The target was the lumazine-binding protein from Sphingomonadales.

Target sequence: MSEDAIRGVVAAYYHAMVAGDETALRQVFDPEARFQGWRDGSEVRRDLDAFVSMLQTPYDGQLREEWRIDLLDRTGPVAIVRVVDWFRGRYYTDYLTLTERNGAWTIVNKGFYAHDADAKGIDDLGSGA

Starting antibody Fv, numbered sequentially along each chain: VH: QVQLVQSGAEVKKPGSSVKVSCKASGYDFTFFFISWVRQAPGQGLEWMGRIFPMFNVTNYAQKFQGRVTITADKSTSTAYMELSSLRSEDTAVYYCARQDDSGEYDDGLDYWGQGTTVTVSS VL: QSVLTQPPSASGTPGQRVTISCSGSSSKFASYRINWYQQLPGTAPKLLIYDNNKRPRGVPDRFSGSKSGTSASLAISGLQSEDEADYYCAAFDSSIIEVVFGGGIKLTVL

A model of the two together, with the target as the first chain:
């Protein structure tokens, strides 16, 4: 089912990101994927190489795996998925765009918002203002 | 019908390695974690690690880090667990189990293989 | 020490309601989603309860789960001889990325 495949790719994205697995991340993302979001009052822009490079920087804080898909909406070979996840000390709301090509789904864009560092859990995140 | 079928019993000498297989059927193998859990005679369950087969993303329990390797072959829908530097305390039944992680917290291990007995004779 | 603690054994008679416990001593337990597994003698474990109190399809409603901030419980009503098994609580610990199991409790039906 297309929905199962989309959920699988998003799950692989999150687990690869937490593990810092460059090879898996490059299989999940389109090579021309863009990463654009908001953190601490500033816009952040990265391409895939910069995103992978940031993940190679050691992280010595608390390890945690916590995430949820809040929305999945597909029209033909295009889908959007909203994910709330914990990564490297913060909760994020991610907006992922996926496309299907040759029977395989890949992530072509990640928009994101980094919630305040003192957010207490996935269920208590605001919309940001 | 989801089914996980494991390889047969093994007898091994201390210091050697064992590789147990787990063949999945009845679902799309690449979309679900396969976990490995062991149980020594008369003892409880002990999680060893898992793999997400789509892109071979793995996690290992700290106790087994450096001794366990979990792999998957998508073409045969088969996961493998290899445990090296075997000791007598590694004598156990080894289970594979499927986990559905569809964007929620761990929903548990919903389908299990029949188990593979590994005996490490000293 | 195990993050999840279970008494080593429990017993009941057919038709009774029994409660099997699982506890944690840390703030980690409050964040856990507790799963329960039944292991009949000589068989693989079977998922009985997930997400504290939800039953997979095919699990009878005489099995029920609950959780508080420091303990979780599996209740079995209308106890039957085939309920004699080992019962494990478990959780995914997001801080270490591991599944943790309680030590298990042997339920004897007398």
């Amino acid at each position: 089912m297309s929905e199962d495949a989309i959920r699988g790719v998003v799950a692989a994205y999150y687990h690869a990101m937490v593990a810092g697995d460059e090879t898996a991340l490059r299989q999940v993302f389109d090579p021309e994927a863009r990463f654009q979001g908001w953190r601490d009052g500033s816009e952040v822009r990265r391409d895939l190489d910069a995103f992978v490079s940031m993940l190679q920087t050691p992280y010595d804080g608390q390890l945690r795996e916590e995430w949820r898909i809040d929305l999945l909406d597909r029209t033909g070979p295009v889908a959007i998925v909203r994910v709330v996840d914990w990564f490297r000390g913060r909760y994020y709301t991610d907006y992922l765009t996926l496309t299907e090509r040759n029977g395989a789904w890949t992530i072509v864009n990640k928009g994101f918002y980094a919630h305040d560092a003192d957010a207490k859990g996935i269920d208590d995140l605001g919309s940001g203002a | 019908q989801v089914q996980l079928v494991q390889s047969g019993a093994e007898v091994k000498k201390p210091g050697s390695s064992v590789k147990v297989s787990c063949k999945a059927s009845g679902y799309d193998f690449t979309f679900f974690f396969i976990s490995w859990v062991r149980q020594a005679p008369g003892q409880g369950l002990e999680w060893m690690g898992r793999i997400f087969p789509m892109f071979n993303v793995t996690n290992y329990a700290q106790k087994f880090q450096g001794r366990v390797t979990i792999t998957a072959d998508k073409s045969t829908s088969t996961a493998y667990m290899e445990l090296s530097s075997l000791r007598s305390e590694d004598t156990a039944v080894y289970y594979c189990a499927r986990q559905d992680d569809s964007g929620e917290y761990d929903d548990g291990l919903d389908y299990w293989g029949q188990g593979t007995t590994v005996t490490v004779s000293s | 020490q195990s993050v999840l603690t279970q008494p080593p054994s429990a017993s009941g008679t057919p038709g009774q309601r029994v409660t099997i416990s699982c506890s944690g001593s840390s703030s980690k337990f409050a964040s856990y989603r507790i799963n329960w597994y039944q292991q009949l003698p000589g068989t693989a474990p079977k998922l009985l309860i997930y997400d504290n109190n939800k039953r997979p399809r095919g699990v009878p409603d005489r099995f029920s789960g609950s959780k508080s901030g420091t303990s979780a419980s599996l209740a079995i009503s209308g106890l039957q001889s085939e309920d004699e098994a080992d019962y494990y609580c478990a959780a995914f610990d997001s801080s270490i990325i591991e599944v943790v199991f309680g030590g298990g409790i042997k339920l004897t039906v007398l």

All structures and outcomes here were computed rather than measured, so each verdict reflects a predicted interface and not a binding experiment.

Step 1. Heavy-chain F31K, in CDR-H1, likely made the antibody a looser binder in the prediction than the starting design, which served as the template until a variant outranked it. The substitution exchanged an aromatic ring for a flexible, positively charged side chain. Neither version could be placed reliably on the target, so no contact could account for the decline. F31 stayed.

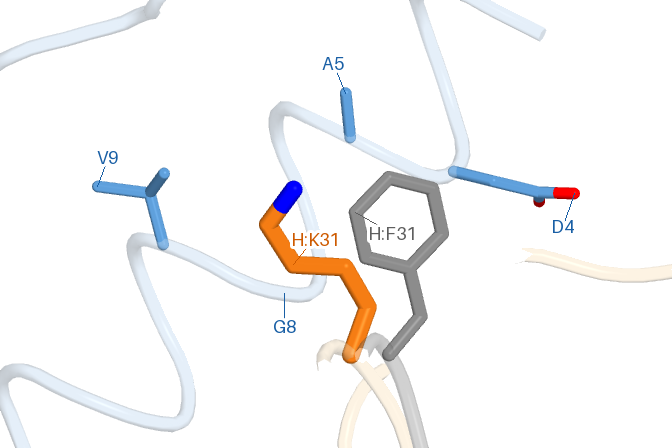
Heavy-chain F31K, with the old side chain in gray, the new one in orange and target residues D4, A5, G8 and V9 in blue. Each close-up shows one of several predicted models, with close polar atoms joined by dashes; the text goes by what most predictions agree on, which may be fewer bonds.

Step 2. With heavy-chain D101V, the predicted association with the target seemed to deteriorate. Valine took a negative charge and a hydrogen-bond acceptor out of CDR-H3 and left a branched hydrocarbon in their place. The binding mode was uncertain before and after, which left open whether the lost polarity or the new shape mattered. The template kept D101.

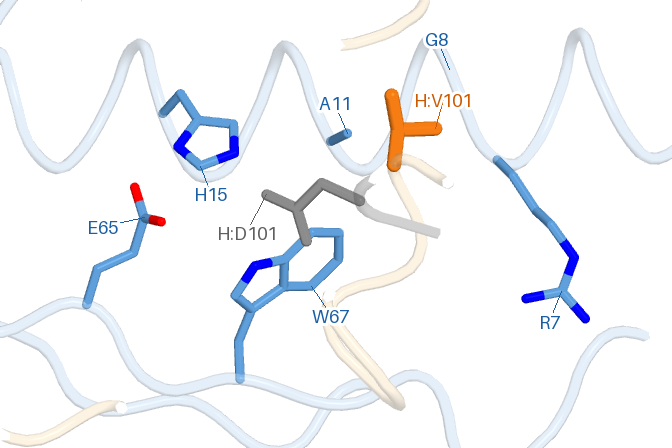
Heavy-chain D101V, shown with target residues R7, G8, A11, H15, E65 and W67.

Step 3. The heavy-chain G103L mutant looked like a setback in the model. Glycine allows backbone angles that leucine cannot easily adopt, so the substitution may have restricted or crowded CDR-H3. That was only an inference from general chemistry, because neither complex was defined well enough to inspect. The substitution was dropped.

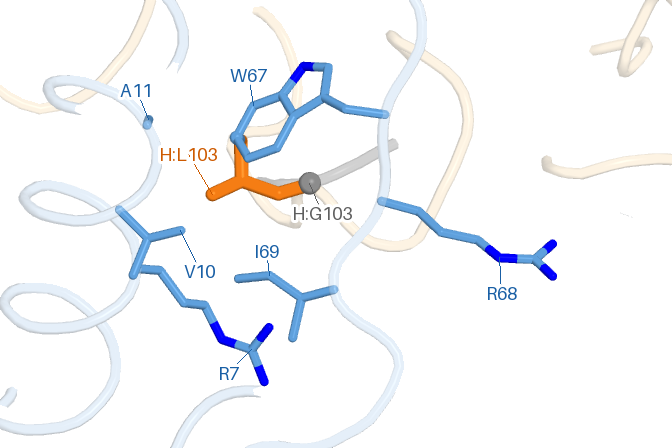
Heavy-chain G103L, shown with target residues R7, V10, A11, W67, R68 and I69.

Step 4. Following heavy-chain R50E, the antibody was predicted to bind the target more weakly. This reversed a charge in CDR-H2 and shortened the side chain carrying it. With no dependable placement for either version, the loss could not be assigned to a particular target partner. R50 was retained.

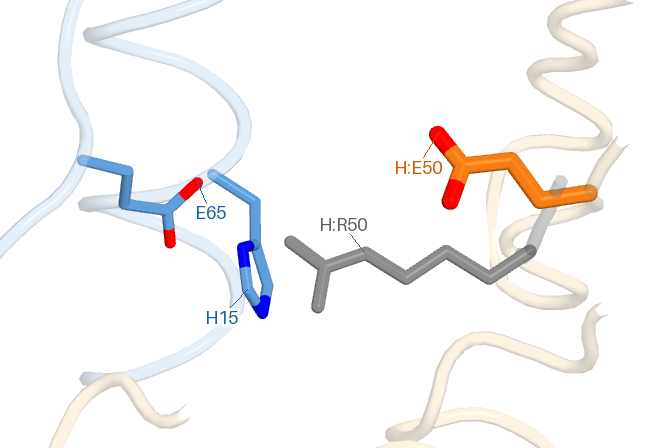
Heavy-chain R50E, shown with target residues H15 and E65.

Step 5. Light-chain F92Y, in CDR-L3, likely loosened binding relative to the template, according to the calculation. Tyrosine kept the ring and added only a hydroxyl, a group that can be costly to bury without a partner. The orientation on the target remained unresolved, so there was no evidence on whether that happened here. The template was unchanged.

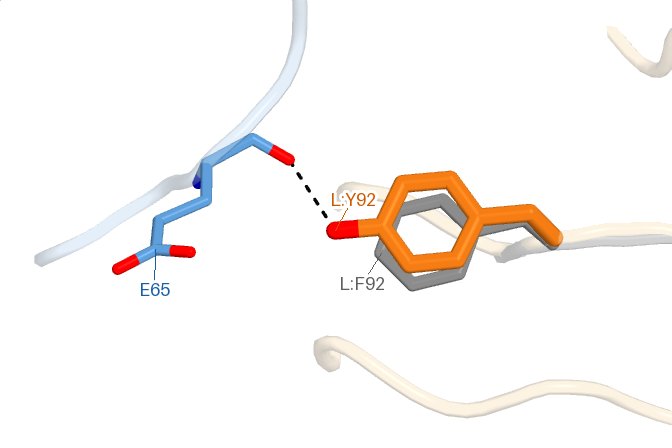
Light-chain F92Y and target residue E65, with the old binder laid onto the new pose.

Step 6. With heavy-chain F31N, the modelled association seemed to weaken. A neutral amide had now fared worse than phenylalanine at this CDR-H1 position, as lysine had in step 1. Together they suggested that the shared problem was loss of the hydrophobic ring, although there were no trustworthy contacts to confirm it. F31 again stayed.

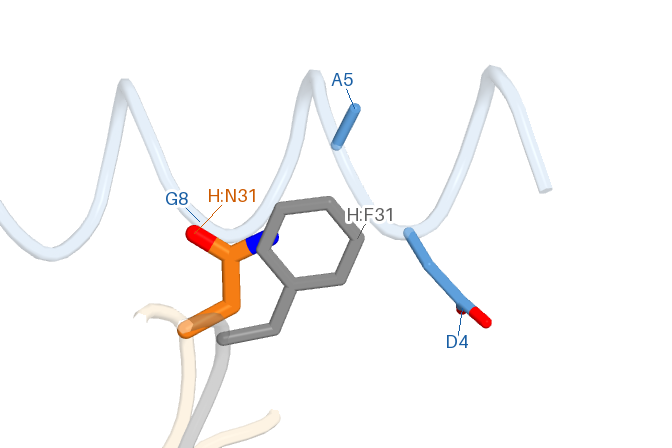
Heavy-chain F31N, shown with target residues D4, A5 and G8.

Step 7. The heavy-chain F52V mutant looked like a move backward in predicted binding. Valine kept this CDR-H2 position hydrophobic but offered less reach and surface, which hinted that hydrophobicity alone was not enough. Neither version settled into a credible complex, so the structural cause went unexplained. The starting design remained the template.

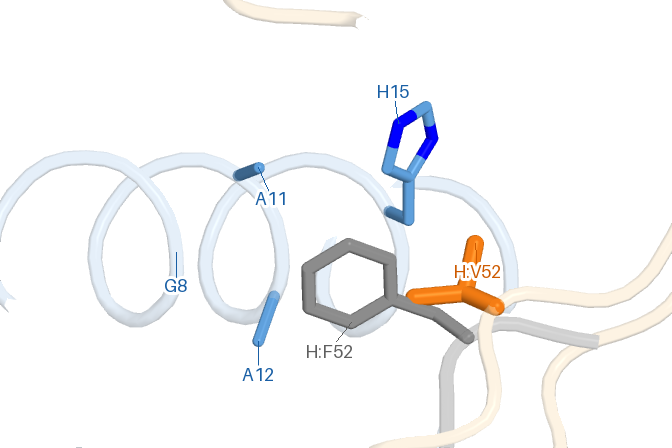
Heavy-chain F52V, shown with target residues G8, A11, A12 and H15.

Step 8. Following light-chain S94P, in CDR-L3, the antibody was predicted to bind far more strongly. With serine there had been no reliable pose, whereas with proline a defined interface appeared. P94 rested against target R64 and formed a backbone-to-backbone hydrogen bond with target E65, both in a loop of the target.

Proline restricts its own backbone, so it may have held CDR-L3 in a shape suited to that hydrogen bond while its ring supplied a compact packing surface. Having no amide hydrogen, it would have taken part through its carbonyl. The S94P variant became the template.

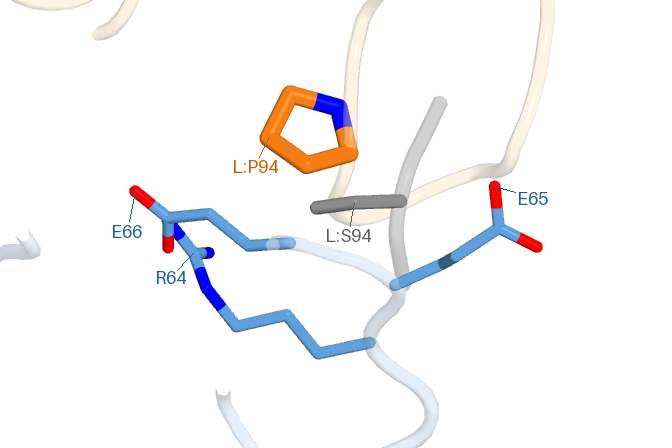
Light-chain S94P, shown with target residues R64, E65 and E66.

Step 9. Heavy-chain S102V, in CDR-H3, likely made the antibody a far looser binder than the new template, as modelled. S102 had made a backbone hydrogen bond to target R7 and nestled against both R7, on a helix, and target W67, on a strand. With valine, the antibody as a whole could no longer be positioned with confidence. A plausible reading was that the space where helix and strand met suited a small polar residue and could not take the extra bulk. S102 was kept.

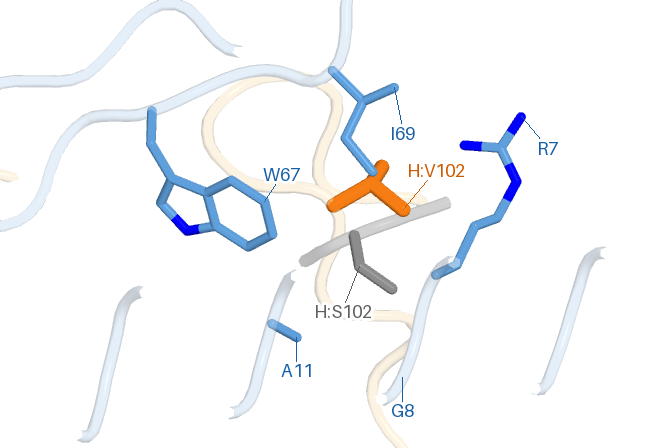
Heavy-chain S102V, shown with target residues R7, G8, A11, W67 and I69.

Step 10. With heavy-chain S102D, the computed association seemed to deteriorate sharply. Aspartate formed a salt bridge with target R7, but the backbone hydrogen bond and the close fit against target R7 and W67 were gone. A complementary charge apparently did not repay those losses. Valine and aspartate are both larger than serine, so the two results were consistent with a position governed by fit. The template kept its serine.

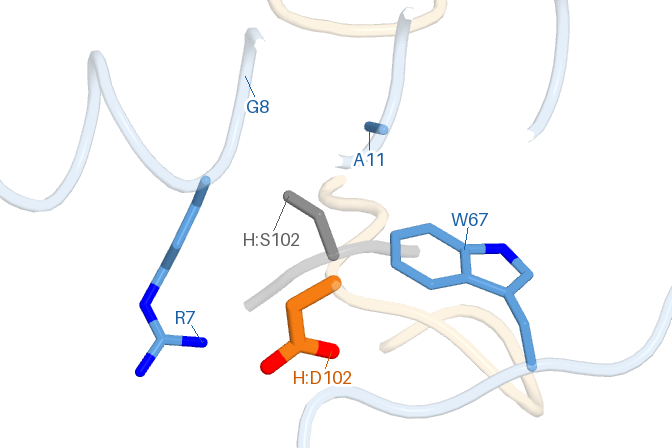
Heavy-chain S102D, shown with target residues R7, G8, A11 and W67.

Step 11. The heavy-chain R50H mutant frankly looked like a large setback in the prediction. R50 had formed a salt bridge with target E65, while the shorter, mostly neutral histidine held no consistent contact with the target. A close approach between the like charges of heavy-chain D101 and target E65 also disappeared, without rescuing the variant. The position seemed to need a long, positive side chain, which would also fit the decline with glutamate in step 4. R50 stayed.

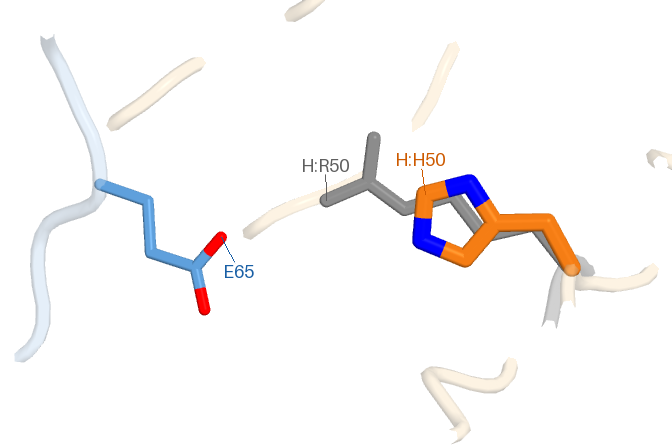
Heavy-chain R50H, shown with target residue E65.

Step 12. Following heavy-chain D101I, the antibody was expected to bind much more weakly. D101 had hydrogen-bonded to target H15 and W67 and lain against the W67 side chain, and the isoleucine variant lost any well-defined binding mode. Like the valine of step 2, isoleucine cannot make side-chain hydrogen bonds. Those bonds were therefore probably worth more than relief from the repulsion between D101 and target E65. The substitution was discarded.

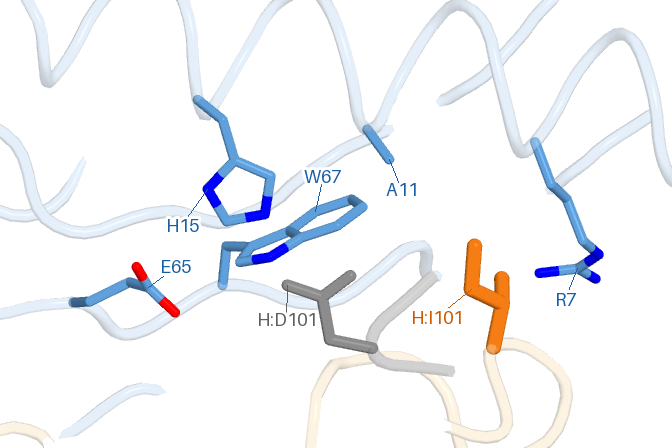
Heavy-chain D101I, with the variant laid onto the earlier design's pose beside target residues R7, A11, H15, E65 and W67.

Step 13. Heavy-chain V57L, in CDR-H2, likely made the antibody a tighter binder than the template in the model. Valine had only grazed target A19, whereas the longer leucine lay against target H15. Elsewhere, light-chain F92 gained contact with target E65, and heavy-chain F52 lost its contact with target H15. The added reach may have filled the space beside the helix better, though the accompanying shifts could also have contributed. V57L joined light-chain S94P in the template.

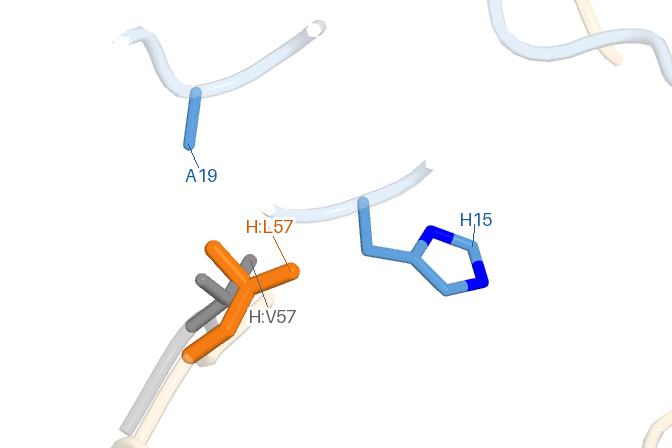
Heavy-chain V57L, shown with target residues H15 and A19.

Step 14. With heavy-chain F32K, in CDR-H1, the predicted association seemed to improve greatly. F32 had made no lasting contact with the target, while lysine formed a salt bridge with target D4. The surrounding packing shifted too: heavy-chain F31 moved from target A5 to A12, heavy-chain F52 regained target H15, and heavy-chain M54 picked up target Q27, while heavy-chain F55 let go of target A12.

The new charge pair may have anchored the loop near the start of the helix and helped its neighbours settle. Unlike the salt bridge of step 10, this one came from a position that had no steady contact to give up. F32K was carried into the template.

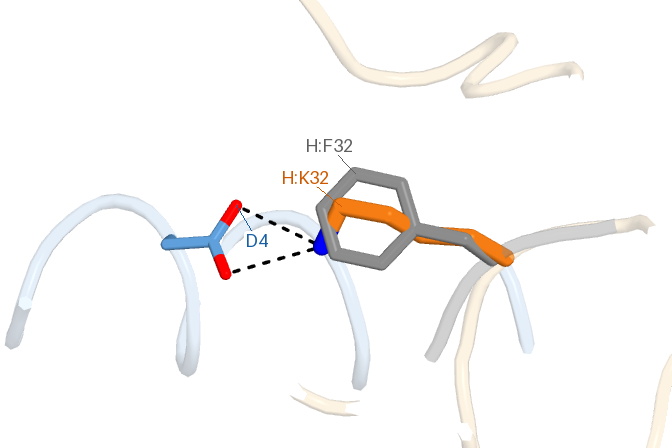
Heavy-chain F32K, shown with target residue D4.

The best design overall combined light-chain S94P with heavy-chain V57L and F32K. It ranked far above the starting design, and its interface was predicted with confidence.

Final sequence: VH: QVQLVQSGAEVKKPGSSVKVSCKASGYDFTFKFISWVRQAPGQGLEWMGRIFPMFNLTNYAQKFQGRVTITADKSTSTAYMELSSLRSEDTAVYYCARQDDSGEYDDGLDYWGQGTTVTVSS VL: QSVLTQPPSASGTPGQRVTISCSGSSSKFASYRINWYQQLPGTAPKLLIYDNNKRPRGVPDRFSGSKSGTSASLAISGLQSEDEADYYCAAFDPSIIEVVFGGGIKLTVL

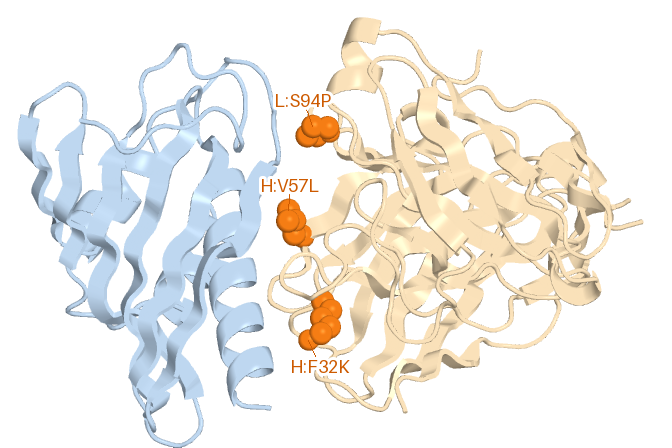
The whole final complex, with the target in pale blue, the binder in pale orange and the side chains from light-chain S94P and heavy-chain V57L and F32K as orange spheres.

Taken together, the predictions favored large hydrophobic side chains over the target's alanine-rich helical surface. Heavy-chain F31 covered target G8 and A12, and heavy-chain F52 covered target A11, A12 and H15. At heavy-chain position 57, leucine reached target H15 and was preferred to valine. Heavy-chain F33, M54 and F55 completed this patch, which ran from target A12 and H15 out to A24 and Q27, although they were never varied.

Around that patch, the predictions favored specific polar partners: long, positive side chains at heavy-chain K32 and R50 for target D4 and E65, a hydrogen-bond acceptor at heavy-chain D101 for target H15 and W67, and a small residue at heavy-chain S102 against target R7 and W67. The target loop from L63 to E65 was met by light-chain F92, P94 and I97, with proline strongly preferred to serine at position 94. Light-chain R33 added a salt bridge to target D123. Its closeness to target R68, and that of heavy-chain D100 to target D4, left like-charge pairs whose cost was not tested.

In the heavy chain, the predictions argued against enlarging S102, making D101 hydrophobic or taking the positive charge from R50. With less structural support, they also disfavored removing the rings of heavy-chain F31 or F52, putting leucine at heavy-chain G103, and adding a hydroxyl to light-chain F92. A new salt bridge was favored where it put an unengaged position to work, and disfavored where it displaced an existing hydrogen bond and close packing.